The starting design was a nanobody bound to an ArsC/Spx/MgsR family protein from Lactococcus petauri, lying against a surface made of a helix, strands and loops. All structures and changes in binding described here came from computer prediction, with no laboratory measurement behind them.

Target sequence: MIKIYYRRQCHSSKQAIQWLKKHEIPFELITINKLPKEELLRLLPLTDRGFNTFLRRPGKDGGDIQFLTTKLMGLKYNDAVEFLHKTPQLLKTPLIVEEDKFFIGYNNEEIRQFIPSVQRQRKLW

Starting nanobody sequence: QVQLQESGGGLVQAGGSLRLSCAVSGITFSDADMYWYRQAPGKQRELVAIIFDDGTDAYADSAKGRFTISRDNTKNTVYLQMDNLKPEDTAVYYCNAEYQGGDYWGQGTQVTVSS

Folding the sequences together gives this model.
Amino acid sequence: MIKIYYRRQCHSSKQAIQWLKKHEIPFELITINKLPKEELLRLLPLTDRGFNTFLRRPGKDGGDIQFLTTKLMGLKYNDAVEFLHKTPQLLKTPLIVEEDKFFIGYNNEEIRQFIPSVQRQRKLW
Amino acid sequence: QVQLQESGGGLVQAGGSLRLSCAVSGITFSDADMYWYRQAPGKQRELVAIIFDDGTDAYADSAKGRFTISRDNTKNTVYLQMDNLKPEDTAVYYCNAEYQGGDYWGQGTQVTVSS
């Protein structure tokens, strides 16, 4: 079952939800503030960039995201995971997860990895 | 002036059905993304369902298979059909509109499901 962790007023989240519905791909819709700590712990080792894979880019103007990201980067691993779990505004959305596959954001090519194998074979790009 | 007015709440027995309505004024409704949220006493407000401006819908896990969101752009109204209601569905249900970066909320309608 595909899980999509989304945020309100996030255009990429809207695009991903619309794409999944258009392709008739079932998914579980979850707000980003309900991302389990265990899911973070499971996903972090699957990327070489660690926390940076999951973090929103600080705005050019700075603000709360930049301040909170700086605090996060000063923490030891387990404390950083706990901090990120409690501070979901730092997380980039959408986070799309199926077993060992995941993707963050909306990308027309990368989101295709969630098309079932039978459906991909029929389209024969 | 943007107004969202919910209606259709009430008391219902478990297993029963209710249809919530939310009438919207003060925006171009066909361009708005519409949401239903709910809040039980002592709990955080939680998403129930989304219907985007293009009619695409999505549901929270707790609502999937039992609730249906819909919209009628000629009446500027979004609906939530709630079937097979459970006591756990007891909450105040809120209509919410996202329009041109704005975030607008109704006052809520009480839904109470008795066992």

Residues are numbered sequentially along each chain, not by an antibody scheme. On the target's helix, the binder's Phe52 in CDR2 lay against Lys14, Ile17 and Gln18. Around it, the binder's Asp33 and Asp53 formed salt bridges with Lys14, Asp57 formed one with Lys21, and Asp54 hydrogen-bonded to Gln18. Nearby, the binder's Leu47 and Ile50 covered the target's strand residues Tyr6 and Leu29.

CDR3 met a target loop carrying Arg8 and Gln9. Arg8 made hydrogen bonds with the binder's Asn96 and framework Tyr37, and a salt bridge with its Asp103, while the binder's Glu98 and Gly101 engaged Gln9. Each trial was built on, and compared with, the best design so far, called the current lead. At first this was the starting design.

Trial 1 put serine in place of Phe52 in the binder's CDR2, and predicted affinity fell sharply. The phenyl ring had covered the target's Lys14, Ile17 and Gln18, whereas the serine variant could not be placed on the target with confidence. Lysine and glutamine have polar tips, but their carbon stems can join an isoleucine to make a nonpolar patch. A small, polar serine probably left that patch uncovered.

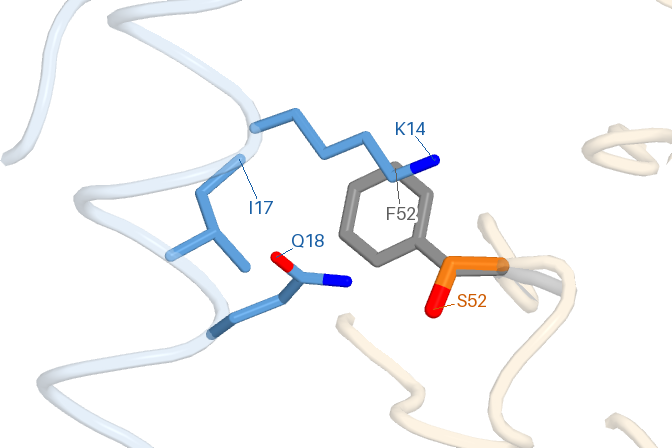
Serine in place of Phe52, laid onto the earlier design's pose, with the old side chain gray, the new one orange and the target's Lys14, Ile17 and Gln18 blue. Dashes in these pictures mark polar contacts in a single prediction; only those that persist from model to model count as bonds in the text.

Trial 2 combined glutamine in place of Asn96 with tyrosine in place of Glu98, both in CDR3. The pair came out far behind in the prediction. Asn96 had hydrogen-bonded to the target's Arg8, and Glu98 had rested on Gln9 and bonded to its backbone. The variant had no reliable pose. Both new side chains were larger, and tyrosine also removed a negative charge near an arginine, but their effects could not be separated.

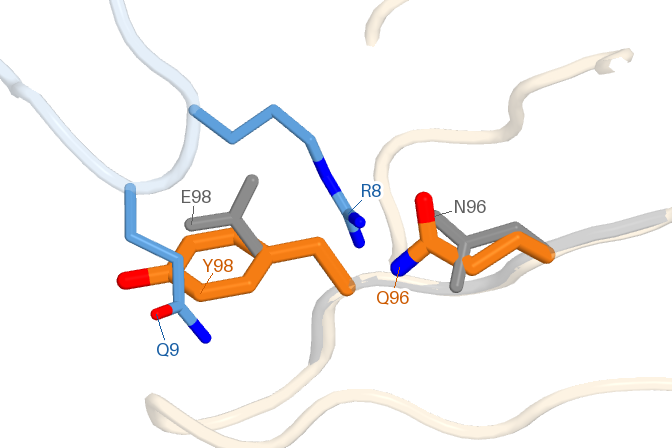
Glutamine in place of Asn96 and tyrosine in place of Glu98, laid onto the earlier pose beside the target's Arg8 and Gln9.

In trial 3, leucine in place of Phe52 and histidine in place of Asn96 were together predicted to be very harmful. They disturbed the contact with the target's helix and the hydrogen bond to its Arg8 at once, and no convincing complex emerged. Leucine is nonpolar but lacks a flat aromatic face, and histidine is bulkier than asparagine. Either substitution, or both, could have been responsible.

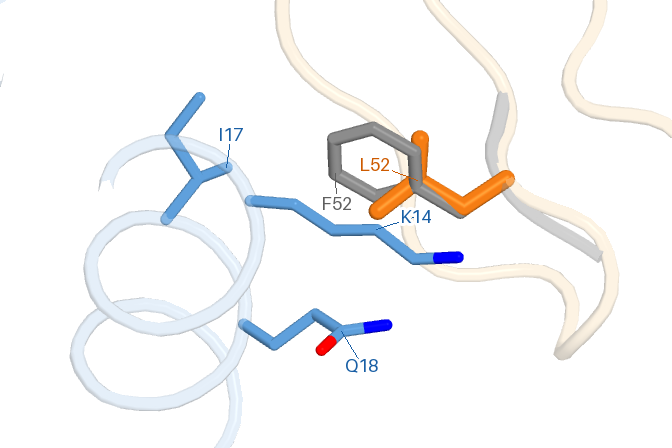
Leucine in place of Phe52, laid onto the earlier pose with the target's Lys14, Ile17 and Gln18.

Trial 4 tested tryptophan in place of Asp103 in CDR3, which left predicted affinity about level. The aspartate's salt bridge with the target's Arg8 gave way to tryptophan packing against Arg8 and Gln9. An indole ring can lie favorably along an arginine, so one kind of contact may have paid for the other. With no clear gain, the substitution was not kept.

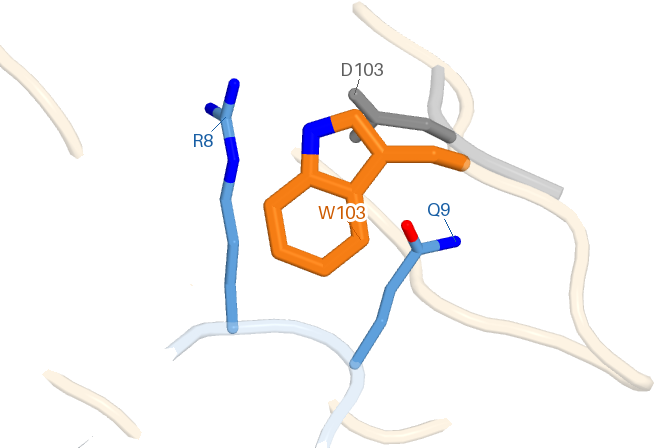
Tryptophan in place of Asp103, beside the target's Arg8 and Gln9.

Trial 5 brought asparagine in place of Thr56 and tyrosine in place of Asn96, a combination expected to reduce affinity greatly. Thr56, in CDR2, had sat against Gln18 and Lys21 of the target's helix, and Asn96 had bonded to Arg8. The variant's position on the target was uncertain. Losing threonine's methyl group may have weakened the packing, or tyrosine may have crowded Arg8, and the trial could not distinguish the two.

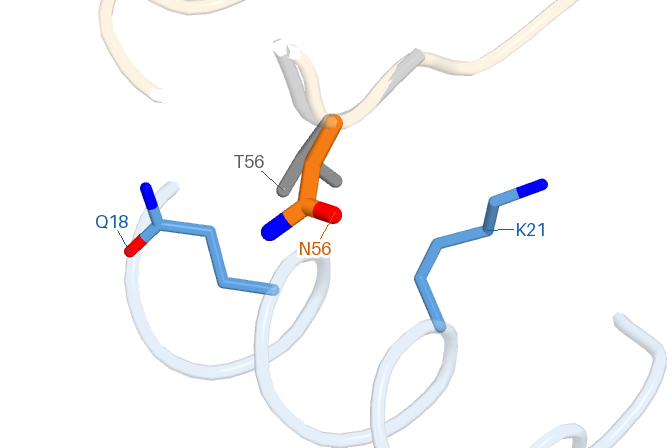
Asparagine in place of Thr56, laid onto the earlier pose next to the target's Gln18 and Lys21.

With leucine in place of Glu98, trial 6 came out far behind the current lead in the prediction. No dependable pose was found, and this time a lone substitution was responsible. Leucine can pack against a neighbor, but its side chain cannot accept a hydrogen bond from the backbone of the target's Gln9 as glutamate could. The result suggested that this loop needed a polar, probably acidic, partner.

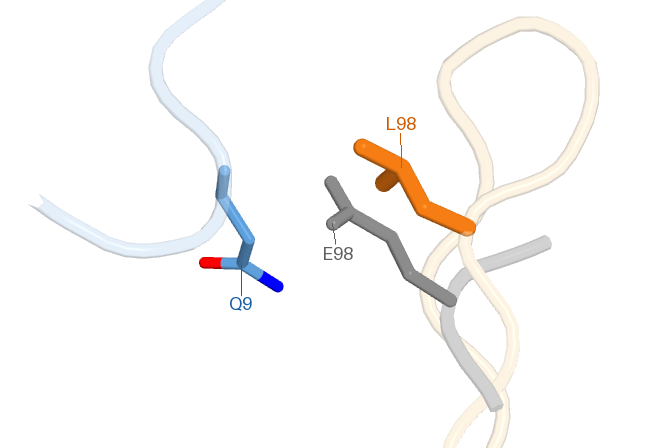
Leucine in place of Glu98, with the target's Gln9.

Trial 7 paired arginine in place of Tyr35, in CDR1, with serine in place of Asn96. Predicted affinity fell steeply. Tyr35 had only grazed the target's Arg8, while Asn96 had hydrogen-bonded to it, and the variant lacked a trustworthy pose. A new positive charge beside Arg8 could well have been repulsive, so the result did not show whether serine alone would have been tolerated.

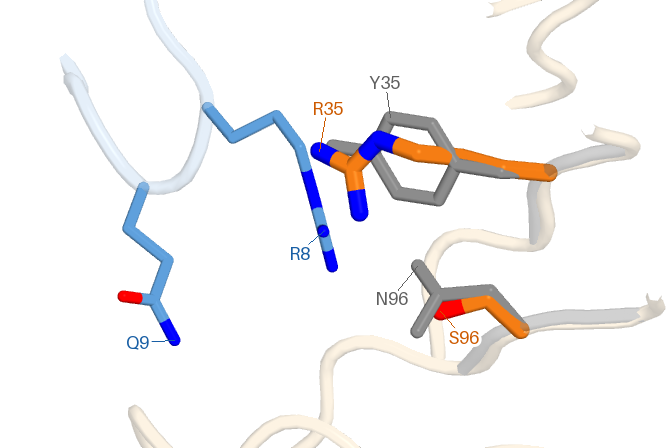
Arginine in place of Tyr35 and serine in place of Asn96, laid onto the earlier pose near the target's Arg8 and Gln9.

In trial 8, tryptophan in place of Phe52 was predicted to be strongly harmful. The phenylalanine's fit against the target's Lys14, Ile17 and Gln18 was not replaced by any confident arrangement. Aromatic character was therefore not enough. Since both the smaller serine and the larger tryptophan had fared badly, the patch seemed to select for a particular size and shape.

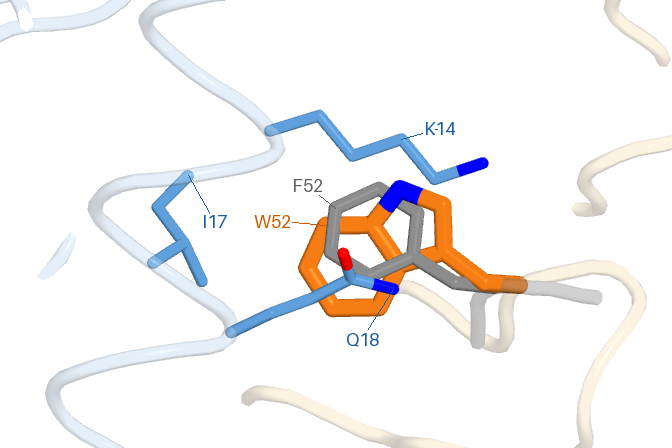
Tryptophan in place of Phe52, with the target's Lys14, Ile17 and Gln18.

Trial 9 placed serine in place of Asp103, and the variant came out plainly behind in the prediction. Serine could not form the salt bridge with the target's Arg8, and the complex was no longer modelled with confidence. Loss of charge was an incomplete explanation, because uncharged tryptophan had been tolerated here. With no reliable contacts to examine, the cause remained open.

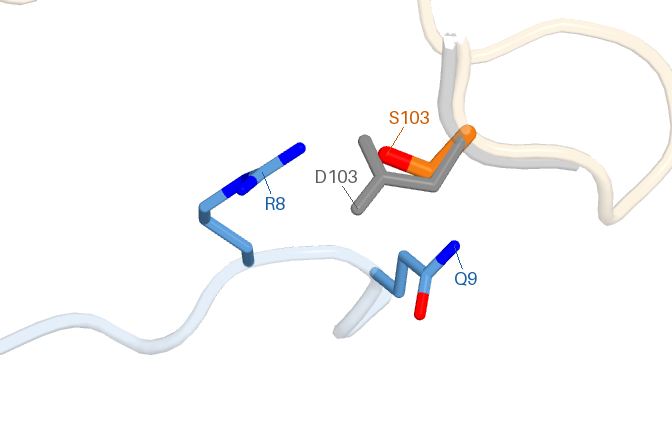
Serine in place of Asp103, laid onto the earlier pose beside the target's Arg8 and Gln9.

Trial 10 introduced threonine in place of Asn96, and predicted affinity rose. Threonine kept a hydrogen bond to the target's Arg8, although the binder's Tyr37 lost its own, so the contacts did not readily explain the gain. Threonine's compact, branched side chain favors strand conformations and may have steadied the base of CDR3. The earlier substitutions here had all come with a second change, which prevented a direct comparison. The Thr96 variant became the current lead.

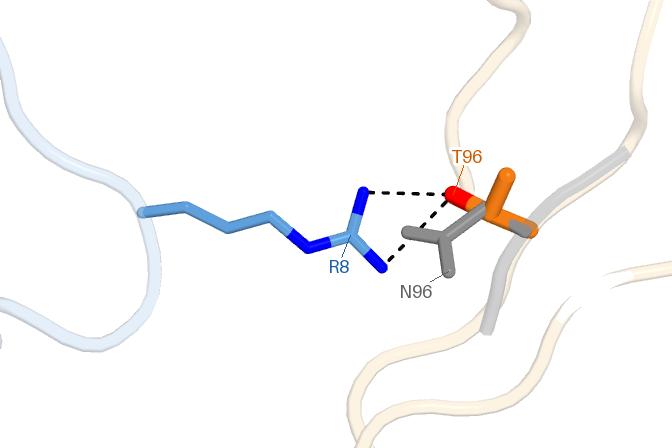
Threonine in place of Asn96, next to the target's Arg8.

In trial 11, alanine in place of Asp103 was predicted to be harmless, with no real benefit either. The salt bridge from position 103 to the target's Arg8 disappeared, and alanine only brushed Gln9. However, the binder's Glu98 now formed a salt bridge with Arg8, suggesting that one acid could stand in for another. The current lead kept Asp103.

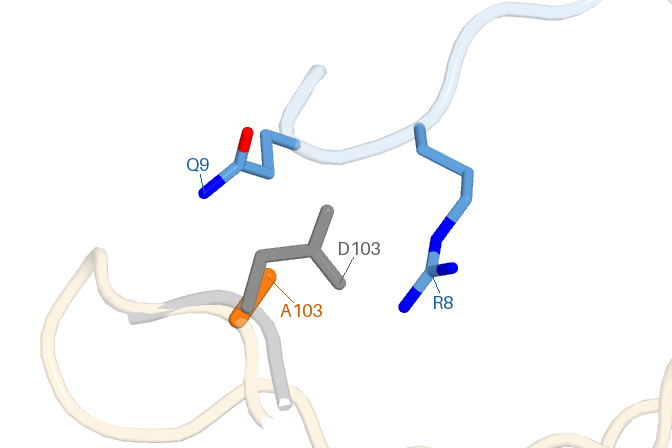
Alanine in place of Asp103, near the target's Arg8 and Gln9.

Trial 12 tried arginine in place of Glu98, which was expected to reduce affinity severely. Glutamate had bonded to the backbone of the target's Gln9, whereas the arginine variant found no credible pose. Arginine donates hydrogen bonds instead of accepting them, and it would bring a positive charge close to the target's Arg8. Like the leucine result, this pointed to a need for an acid at position 98.

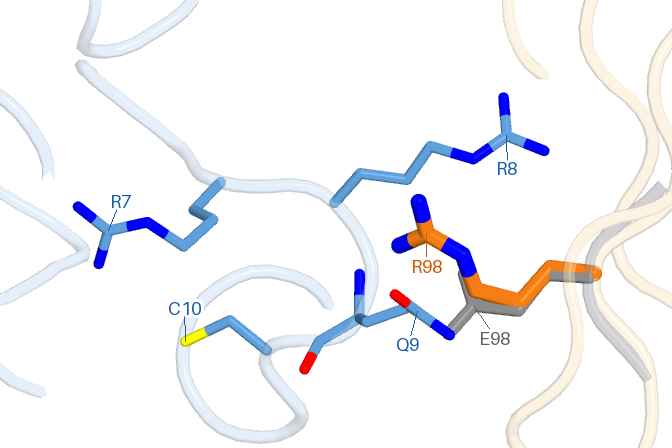
Arginine in place of Glu98, laid onto the earlier pose with the target's Arg7, Arg8, Gln9 and Cys10.

With leucine in place of Ile50 in CDR2, trial 13 came out ahead in the prediction. Leucine covered the same target residues, Tyr6 and Leu29. Elsewhere, the binder's Thr96 began to pack against Arg8, and its Asp103 gained a hydrogen bond to Gln9. Leucine and isoleucine differ in where they branch, so the new shape may have suited this nonpolar surface better and let CDR3 settle closer to the target. Leu50 joined Thr96 in the current lead.

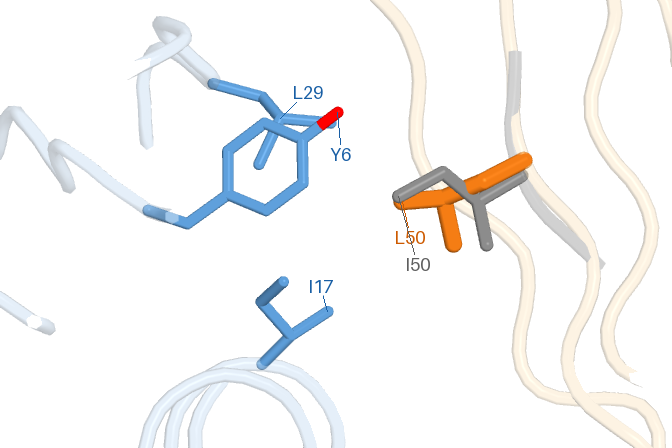
Leucine in place of Ile50, with the target's Tyr6, Ile17 and Leu29.

Trial 14 combined phenylalanine in place of Tyr59, in CDR2, with aspartate in place of Glu98. Together they were expected to enhance affinity. Position 59 made only glancing contact with the target's Leu29, before and after. Asp98 kept the bond to the backbone of Gln9 and the packing against it, while adding a further hydrogen bond to Gln9, and both packing and a salt bridge with Arg8. The binder's Asp103 gave up its bonds to those residues, and Gly102 took over from Gly101 in bonding to Gln9 through the backbone.

The shorter acid may have held its charge where it could serve both target residues. Neither substitution was tried alone, however, so the gain belonged to the pair, and both were carried into the current lead.

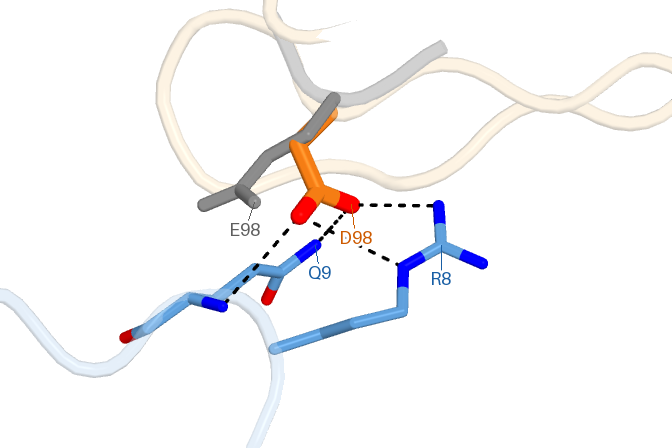
Aspartate in place of Glu98, beside the target's Arg8 and Gln9.

Trial 15 returned to alanine in place of Asp103, and predicted affinity was essentially unchanged. Both the aspartate and the alanine were at the very edge of contact with the target's Arg8 and Gln9. The binder's Gly101 regained a backbone hydrogen bond to Gln9, while Asp98 lost its bond to the Gln9 backbone. With Asp98 supplying the charge near Arg8, position 103 apparently mattered little, and the substitution was not kept.

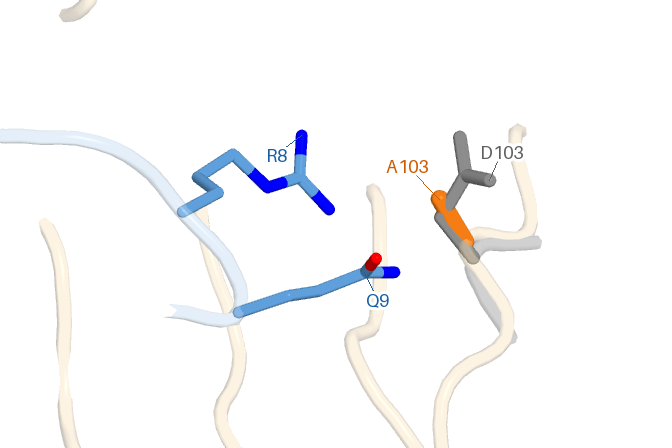
Alanine in place of Asp103, with the target's Arg8 and Gln9.

In trial 16, proline in place of Phe52 came out far behind in the prediction. The ring that had lain across the target's Lys14, Ile17 and Gln18 was gone, and the variant could not be positioned reliably. Proline has little reach and constrains the backbone, so it may also have distorted CDR2. The result again suggested a site closely matched to phenylalanine.

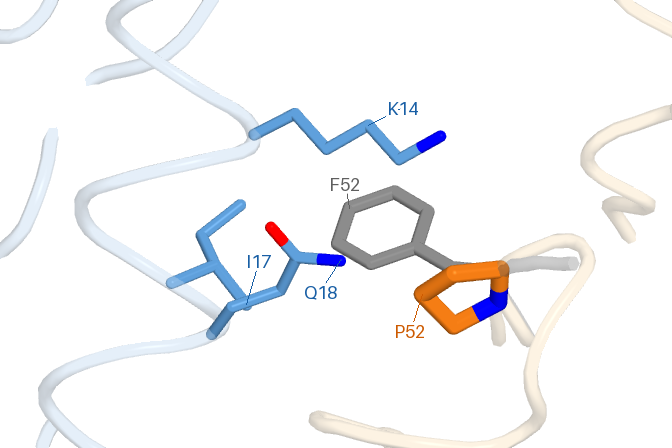
Proline in place of Phe52, laid onto the earlier pose with the target's Lys14, Ile17 and Gln18.

The best design overall was the one from trial 14, carrying Leu50, Phe59, Thr96 and Asp98. It came out far ahead of the starting design in the prediction, and its interface was modelled with confidence.

Final nanobody sequence: QVQLQESGGGLVQAGGSLRLSCAVSGITFSDADMYWYRQAPGKQRELVALIFDDGTDAFADSAKGRFTISRDNTKNTVYLQMDNLKPEDTAVYYCTADYQGGDYWGQGTQVTVSS

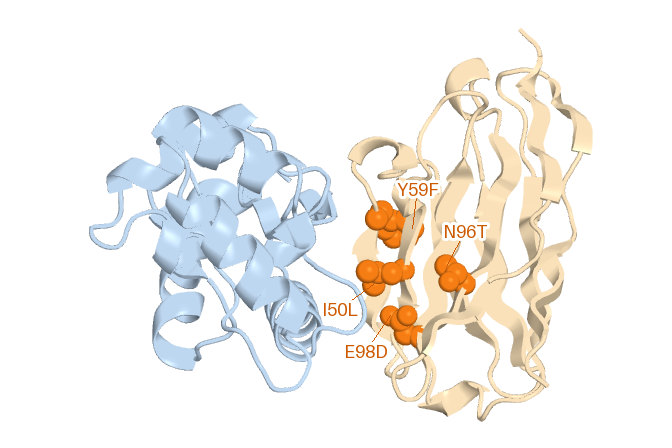
The whole final complex, with the target pale blue, the binder pale orange and the side chains that differ from the start as orange spheres.

On this target, the predictions favored nonpolar side chains of the right shape, flanked by acids facing the target's positive charges. The helix patch of Lys14, Ile17 and Gln18 was best served by phenylalanine at binder position 52, where serine, tryptophan and proline were each predicted to be very harmful. The binder's Asp33, Asp53 and Asp57 paired with Lys14 and Lys21 in both the starting and final designs, though they were never varied. Over the target's Tyr6 and Leu29, leucine was favored above isoleucine at position 50.

At the target's Arg8 and Gln9, the predictions favored a compact, hydrogen-bonding threonine at binder position 96 and an acid at 98, with aspartate, introduced alongside Phe59, in the best design. They argued against a nonpolar or positive side chain at 98 and, less firmly because those substitutions came in pairs, against bulk at 96 or a positive charge at 35. Position 103 was more forgiving, accepting tryptophan or alanine in the designs where they were tried, though serine was disfavored.